The target is a cystatin domain-containing protein from Lepisosteidae.

Target sequence: APEPISTSDPGARHAADFAMQVHNELSKNEYAFRIIRIESASFEMFPPSRVEYFLTAEVGRTVCRNEQGLNPSGCALQSGADAKTVVCRFVVLAVPNSSVPSHLLEDQCQ

Starting nanobody, numbered sequentially along the chain: QVQLQESGGGLVQPGGSLRLSCAASGTISDFRVLGWYRQAPGKERELVASISRYGIIFYAESVEGRFTISRDNVKNTLYLQMNSLKPEDTAMYYCRDYTTGSWGQGTQVTVSS

Computed backbone of the complex, before any changes:
Amino acid sequence: APEPISTSDPGARHAADFAMQVHNELSKNEYAFRIIRIESASFEMFPPSRVEYFLTAEVGRTVCRNEQGLNPSGCALQSGADAKTVVCRFVVLAVPNSSVPSHLLEDQCQ
Amino acid sequence: QVQLQESGGGLVQPGGSLRLSCAASGTISDFRVLGWYRQAPGKERELVASISRYGIIFYAESVEGRFTISRDNVKNTLYLQMNSLKPEDTAMYYCRDYTTGSWGQGTQVTVSS
């Protein structure tokens, strides 16, 4: 079973950012979403080096249009009457501290 | 609660084919993500293939080009078509539901001459 880890864990943070990028690339949303906060993180090891991260994150719609290759971390959140936030669950396969590409195994938002 | 039942394993010669099935009971949902894992004797369990709700497919390098994952949402069944089997593919094969973290009981695949 997955074990809890700090939501500040660098691996968990990197996995969440990766998942957000892939989510935006695959979605048909007009505006890109970005991570507001990671609500919970857990992981499961698959030795020698693979990790599956299970993440729950609050994400928000930004003012940036959802374009291929966009990095939403620099985009301001929409606010006021236009504010939209949702909670997403992500499962990410990763090899921490490595250039090996991660894979998004699950993407489930409100 | 989701229950998973694998089938389709067996003994096959190198170069042969098998088709594994994983029947999921409980719910029919586009949100269900299932993955195939395997565990050879003396080795750790490893992810072989998975398919996400958006249709994102992952294959381990050792099986890419030889295995094909697919799913039938009407039957709530996940499949793994295994072609060009090698002795190194010998393992117990498990499916997994990522929503619950549940494992199936496994089906044995043995590739030997």

All structures and changes in binding described here are computed predictions; none has been measured.

Trial 1 makes the mutation R96E in the binder's CDR3, where Arg96 forms salt bridges with the target's Glu44 and Glu52. The variant underperforms the starting design in silico by a wide margin. It cannot be placed reliably on the target, probably because reversing the charge turns attraction to those glutamates into repulsion.

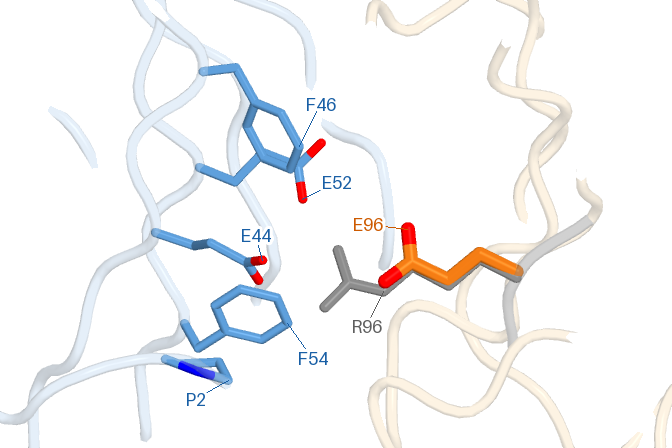
R96E laid onto the earlier pose, with the old side chain gray, the new one orange, and target residues, including Glu44 and Glu52, blue. Throughout, dashed lines are the polar contacts of just the one model drawn; the text follows the consensus of the predictions, so the two can differ.

Trial 2 tests F58L in CDR2, where Phe58 rests against the target's Leu93 and His103. This design underperforms the start in silico, and its binding mode is uncertain. Leucine is still hydrophobic, but it may cover this patch less well than a broad, flat ring.

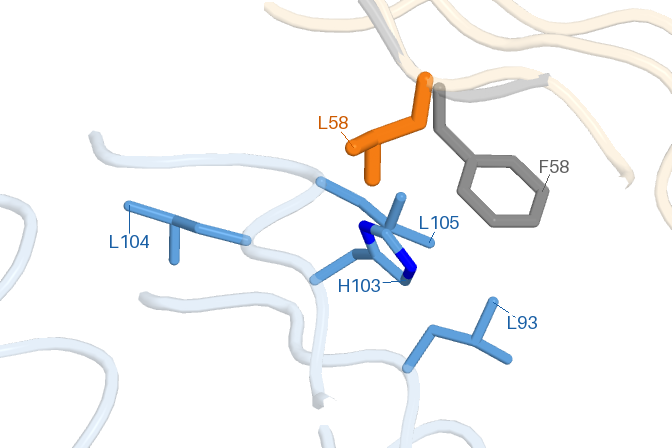
F58L overlaid on the earlier pose, near target Leu93 and His103.

Trial 3, F31L, changes a CDR1 phenylalanine that has no consistent contact with the target. In silico, the mutant underperforms the start. No dependable complex emerges, and the contacts do not explain why.

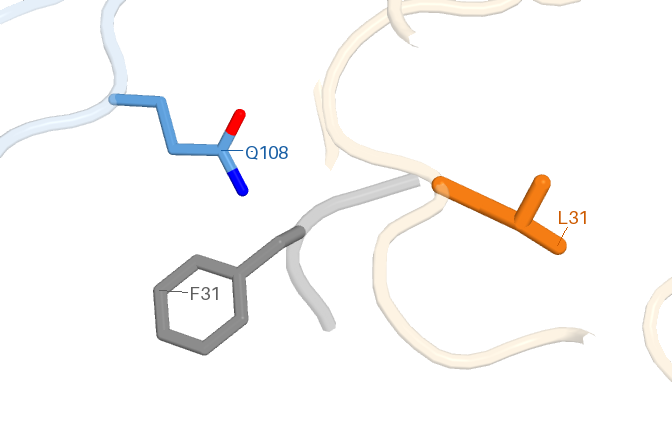
F31L set on the earlier pose, beside target Gln108.

Trial 4 introduces Y98E in CDR3, replacing a tyrosine that lies against the target's Leu105. The result underperforms in silico, so the start remains the best design so far. The variant has no clear placement; a carboxylate is probably a poor neighbor for both that leucine and the target's nearby Glu52.

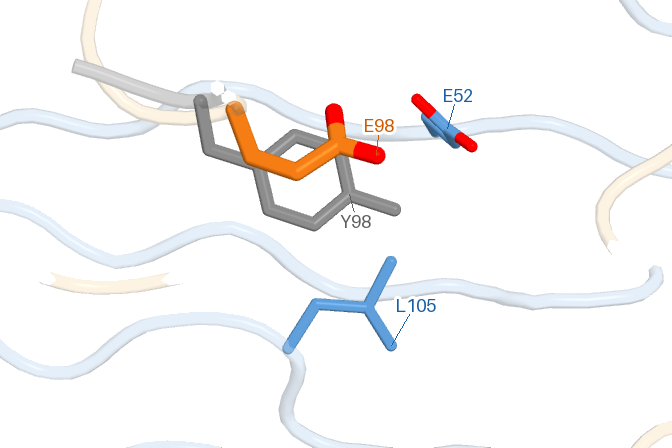
Y98E superimposed on the earlier pose, with target Glu52 and Leu105.

Trial 5 combines two CDR2 mutations, S52D/I56L. Ser52 only grazes the target's Leu105, while Ile56 leans on its Leu26. The pair underperforms in silico and leaves the binding geometry unresolved. A charge beside a hydrophobic residue could be costly, as could the altered shape at position 56, but the effects cannot be separated.

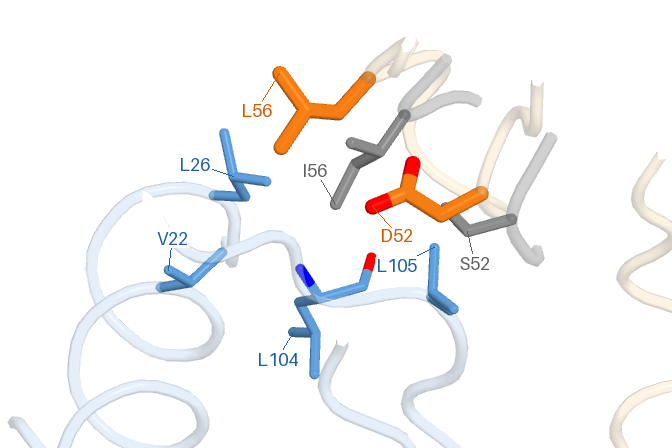
S52D/I56L with target Val22, Leu26, Leu104 and Leu105.

Trial 6, V33G, removes a CDR1 side chain that sits against the target's Glu106. The variant outperforms the start in silico and becomes the best design so far. Gly33 now hydrogen bonds to Glu106 through its backbone, and the binder's Tyr98 gains contact with target Val91. Removing the valine plausibly lets the main chain approach the glutamate, giving it a polar partner in place of a greasy one.

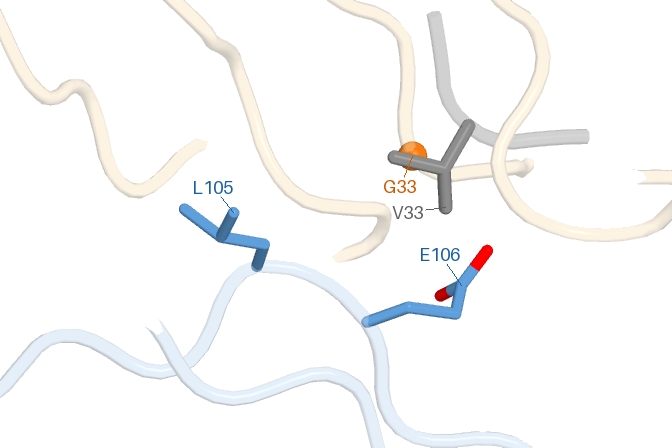
V33G beside target Leu105 and Glu106.

Trial 7 makes R53K in CDR2. Arg53 lies along the target's Asp107 and hydrogen bonds to its backbone. In silico, the lysine version outperforms the best design so far, and it is carried forward with V33G. Lys53 keeps both interactions. Elsewhere, the backbones of binder Phe31 and Thr99 gain hydrogen bonds to target Gln108 and Glu106, respectively, while binder Ile56 loses touch with target Leu26. The slimmer cation may let the loops settle closer to this target strand.

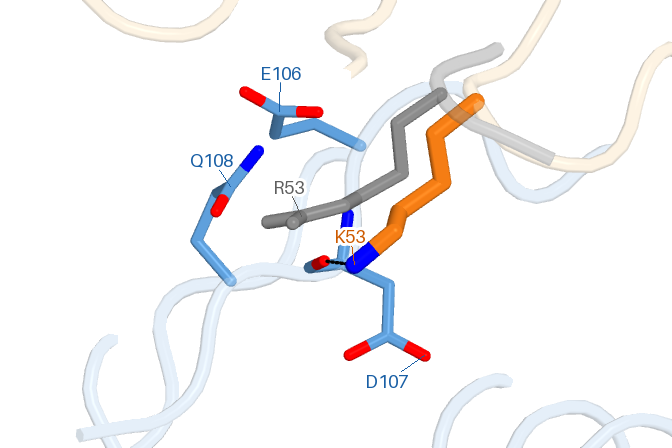
R53K with target Glu106, Asp107 and Gln108.

Trial 8 tests S52I, at a serine that now brushes the target's Leu104 and Leu105. It underperforms the best design so far badly in silico. Ile52 does nestle against both leucines, but hydrogen bonds from binder Phe31 to target Gln108 and from binder Tyr54 to target Asp107 disappear. The branched hydrophobic side chain may gain its local contact by pushing neighboring residues out of position.

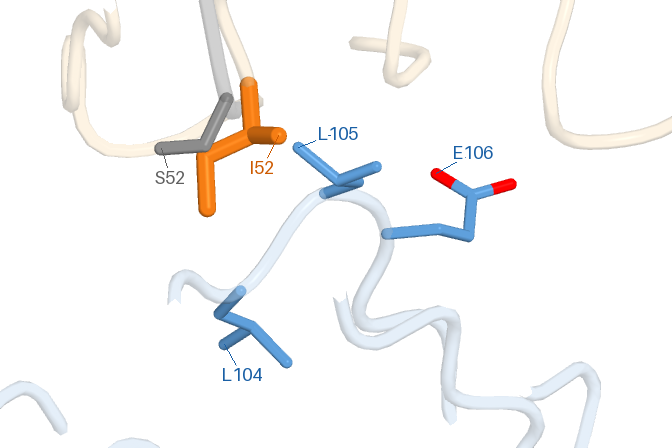
S52I next to target Leu104, Leu105 and Glu106.

Trial 9 is F31L/Y98V. The Phe31 backbone bonds to target Gln108, while Tyr98 makes a backbone hydrogen bond to target Arg89 and covers Val91, Leu105 and Glu106. In silico, the double mutant greatly underperforms. Leu31 has no lasting contact, Val98 retains only Val91 and Leu105, and binder Thr99 loses its backbone bond to Glu106. Valine may be too short to replace the ring, although F31L, unfavorable alone in trial 3, could share the blame.

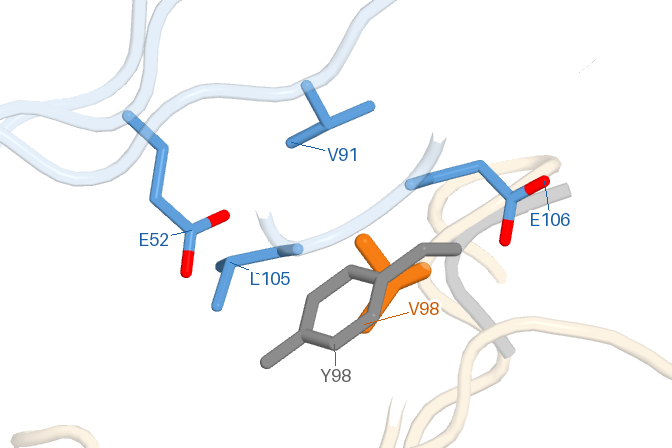
Y98V with target Glu52, Val91, Leu105 and Glu106.

Trial 10 introduces T99Q in CDR3. Thr99 hydrogen bonds through its backbone to the target's Arg89 and Glu106, and through its side chain to Glu106. The variant performs about as well in silico as the best design so far and is not kept. Gln99 preserves the Arg89 bond and rests against target Glu106 and Gln108, perhaps offsetting the loss of the Glu106 bonds and of binder Phe31's bond to Gln108.

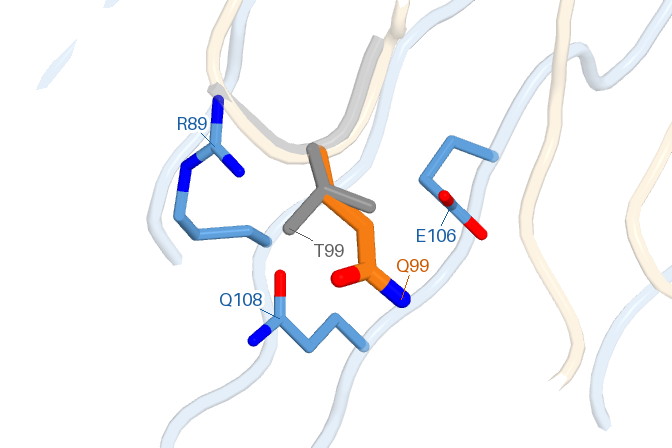
T99Q among target Arg89, Glu106 and Gln108.

Trial 11, S52L, returns to the serine at the edge of target Leu104 and Leu105. This mutant underperforms heavily in silico, with no convincing docked arrangement. Together with the isoleucine result, it suggests that bulky hydrophobic residues fit poorly here, despite the neighboring leucines.

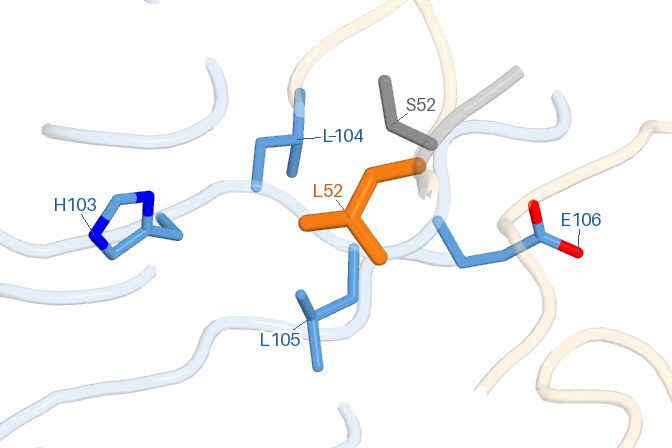
S52L laid over the earlier pose, near target Leu104 and Leu105.

Trial 12 makes Y54H/I57T in CDR2. Tyr54 touches the target's Leu26 and Asp107 and hydrogen bonds to the latter; Ile57 has no regular partner on the target. The combination outperforms the best design so far in silico, and both mutations join V33G/R53K. His54 keeps the tyrosine's interactions, Thr57 still makes no persistent contact, and binder Ile56 regains target Leu26. A smaller ring or a more polar residue at 57 might help the loop seat itself, but neither mutation is tested alone.

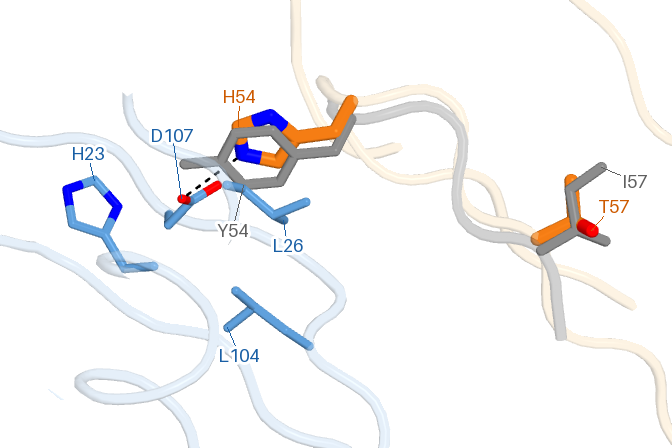
Y54H/I57T with target His23, Leu26, Leu104 and Asp107.

Trial 13 pairs mutations in CDR1 and CDR3, R32N/R96F. Arg32 only skims the target's Glu106 and Gln108, whereas Arg96 forms salt bridges with its Glu44 and Glu52. The variant underperforms the best design so far by a large margin in silico, and its position on the target is uncertain. Losing the salt bridges is the likely cause, though a contribution from R32N cannot be excluded.

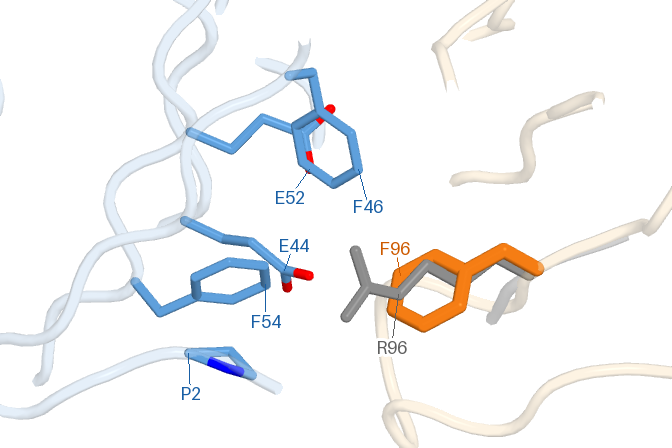
R96F near target Glu44, Phe46, Glu52 and Phe54.

Trial 14 changes only that salt-bridging arginine, with R96T. In silico, the design severely underperforms and yields no trustworthy complex. Threonine is short and neutral, so repulsion need not be the whole story in trial 1: the target's acidic pair appears to need a long, positively charged partner.

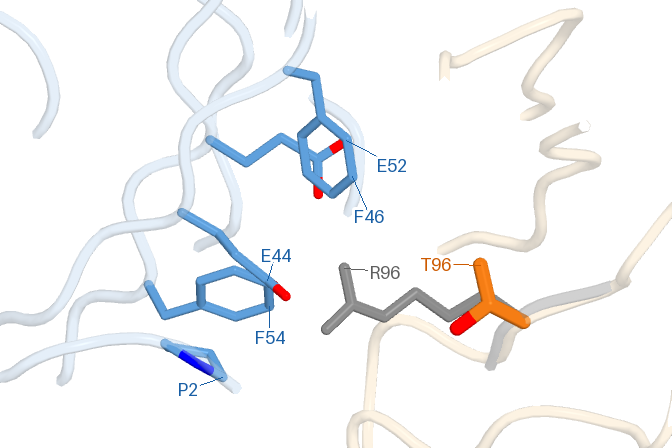
R96T placed on the earlier pose, with target Glu44, Phe46 and Glu52.

Trial 15 tests Y98L, at the tyrosine that spans target Val91, Leu105 and Glu106 and bonds through its backbone to Arg89. The leucine variant underperforms sharply in silico. Leu98 keeps the Arg89 bond but otherwise meets only Leu105, and the backbone bonds from binder Phe31 and Thr99 to target Gln108 and Glu106 are lost. The tyrosine's broad footprint may help hold those neighboring bonds in register.

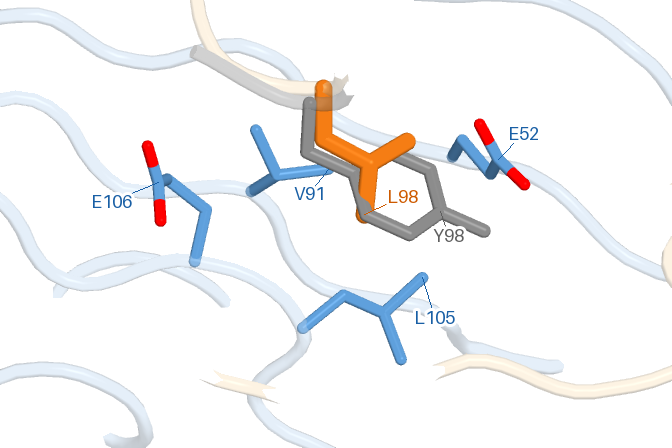
Y98L beside target Val91, Leu105 and Glu106.

Trial 16 is S50G/Y98F. Ser50 in CDR2 lightly contacts target Leu105, part of the patch that Tyr98 covers. In silico, this pair underperforms by a long way. The nanobody adopts a different pose: Phe98 meets target Ile5, Phe43 and Met45 and forms a backbone-to-backbone hydrogen bond with Ser6, while Gly50 just reaches Met45. Each mutation removes a hydroxyl, and glycine also adds flexibility, so either could unsettle the original arrangement.

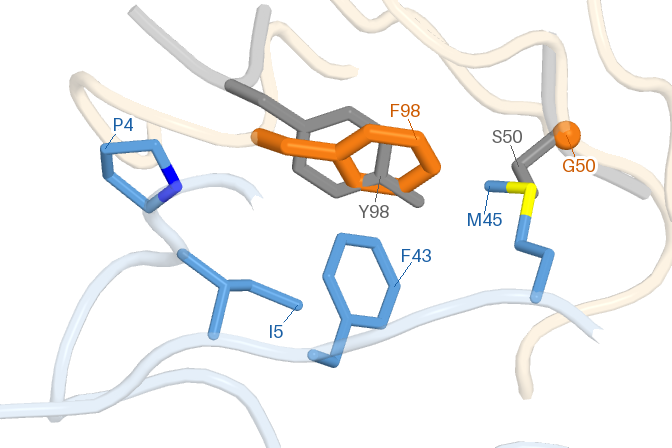
S50G/Y98F with the old binder laid onto the new pose, near target Pro4, Ile5, Phe43 and Met45.

Trial 17, S52N, replaces the serine that makes glancing contact with target Leu104 and Leu105. The variant roughly matches the best design so far in silico, and serine stays. Asn52 hydrogen bonds to the Leu104 backbone and lies against Leu105. Since asparagine is not much smaller than leucine, its ability to satisfy a backbone polar group may explain why it is tolerated.

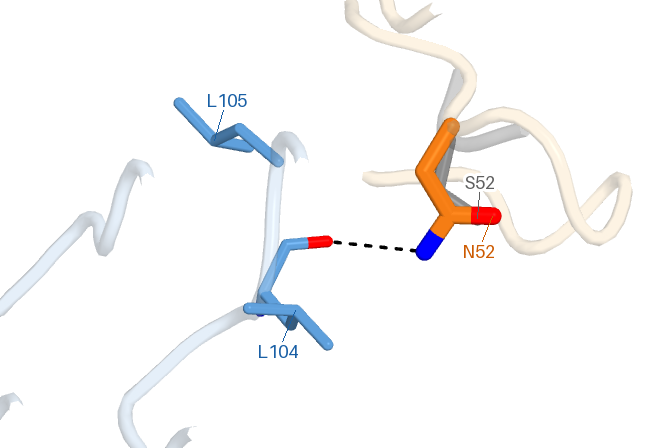
S52N alongside target Leu104 and Leu105.

The best design overall comes from trial 12 and carries V33G/R53K/Y54H/I57T. It far outperforms the starting nanobody in silico, and its interface is predicted with confidence.

Final sequence: QVQLQESGGGLVQPGGSLRLSCAASGTISDFRGLGWYRQAPGKERELVASISKHGITFYAESVEGRFTISRDNVKNTLYLQMNSLKPEDTAMYYCRDYTTGSWGQGTQVTVSS

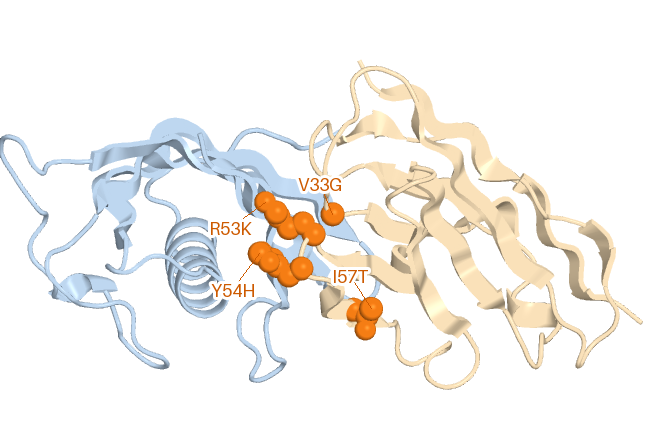
The whole final complex, with the target pale blue, the binder pale orange, and side chains that differ from the start as orange spheres.

The predictions favor a binder with Arg96 facing the target's Glu44 and Glu52, Tyr98 spread over its Val91, Leu105 and Glu106, and Phe58 against its Leu93 and His103. They also favor close hydrogen bonding along the target strand from Glu106 to Gln108, supplied by the binder's Phe31, Gly33 and Thr99 backbones together with Lys53 and His54. Glycine is preferred to valine at 33 and lysine to arginine at 53, while His54 and Thr57 are supported only as a pair. The binder's His54 and Ile56 also cover target Leu26.

Framework contacts complete the modelled interface, although no trial tests them. Binder Tyr37 and Trp103 meet target Phe46, Tyr37 also hydrogen bonds to target Glu52, binder Glu44 and Glu46 touch target Pro47, and binder Leu47 rests on target Leu93.

The predictions argue against removing the positive charge at binder position 96, trading the rings at 31, 58 or 98 for aliphatic side chains, or putting an acid at 98. At position 52 they favor a small, neutral, polar residue such as serine or asparagine over a bulky hydrophobic one.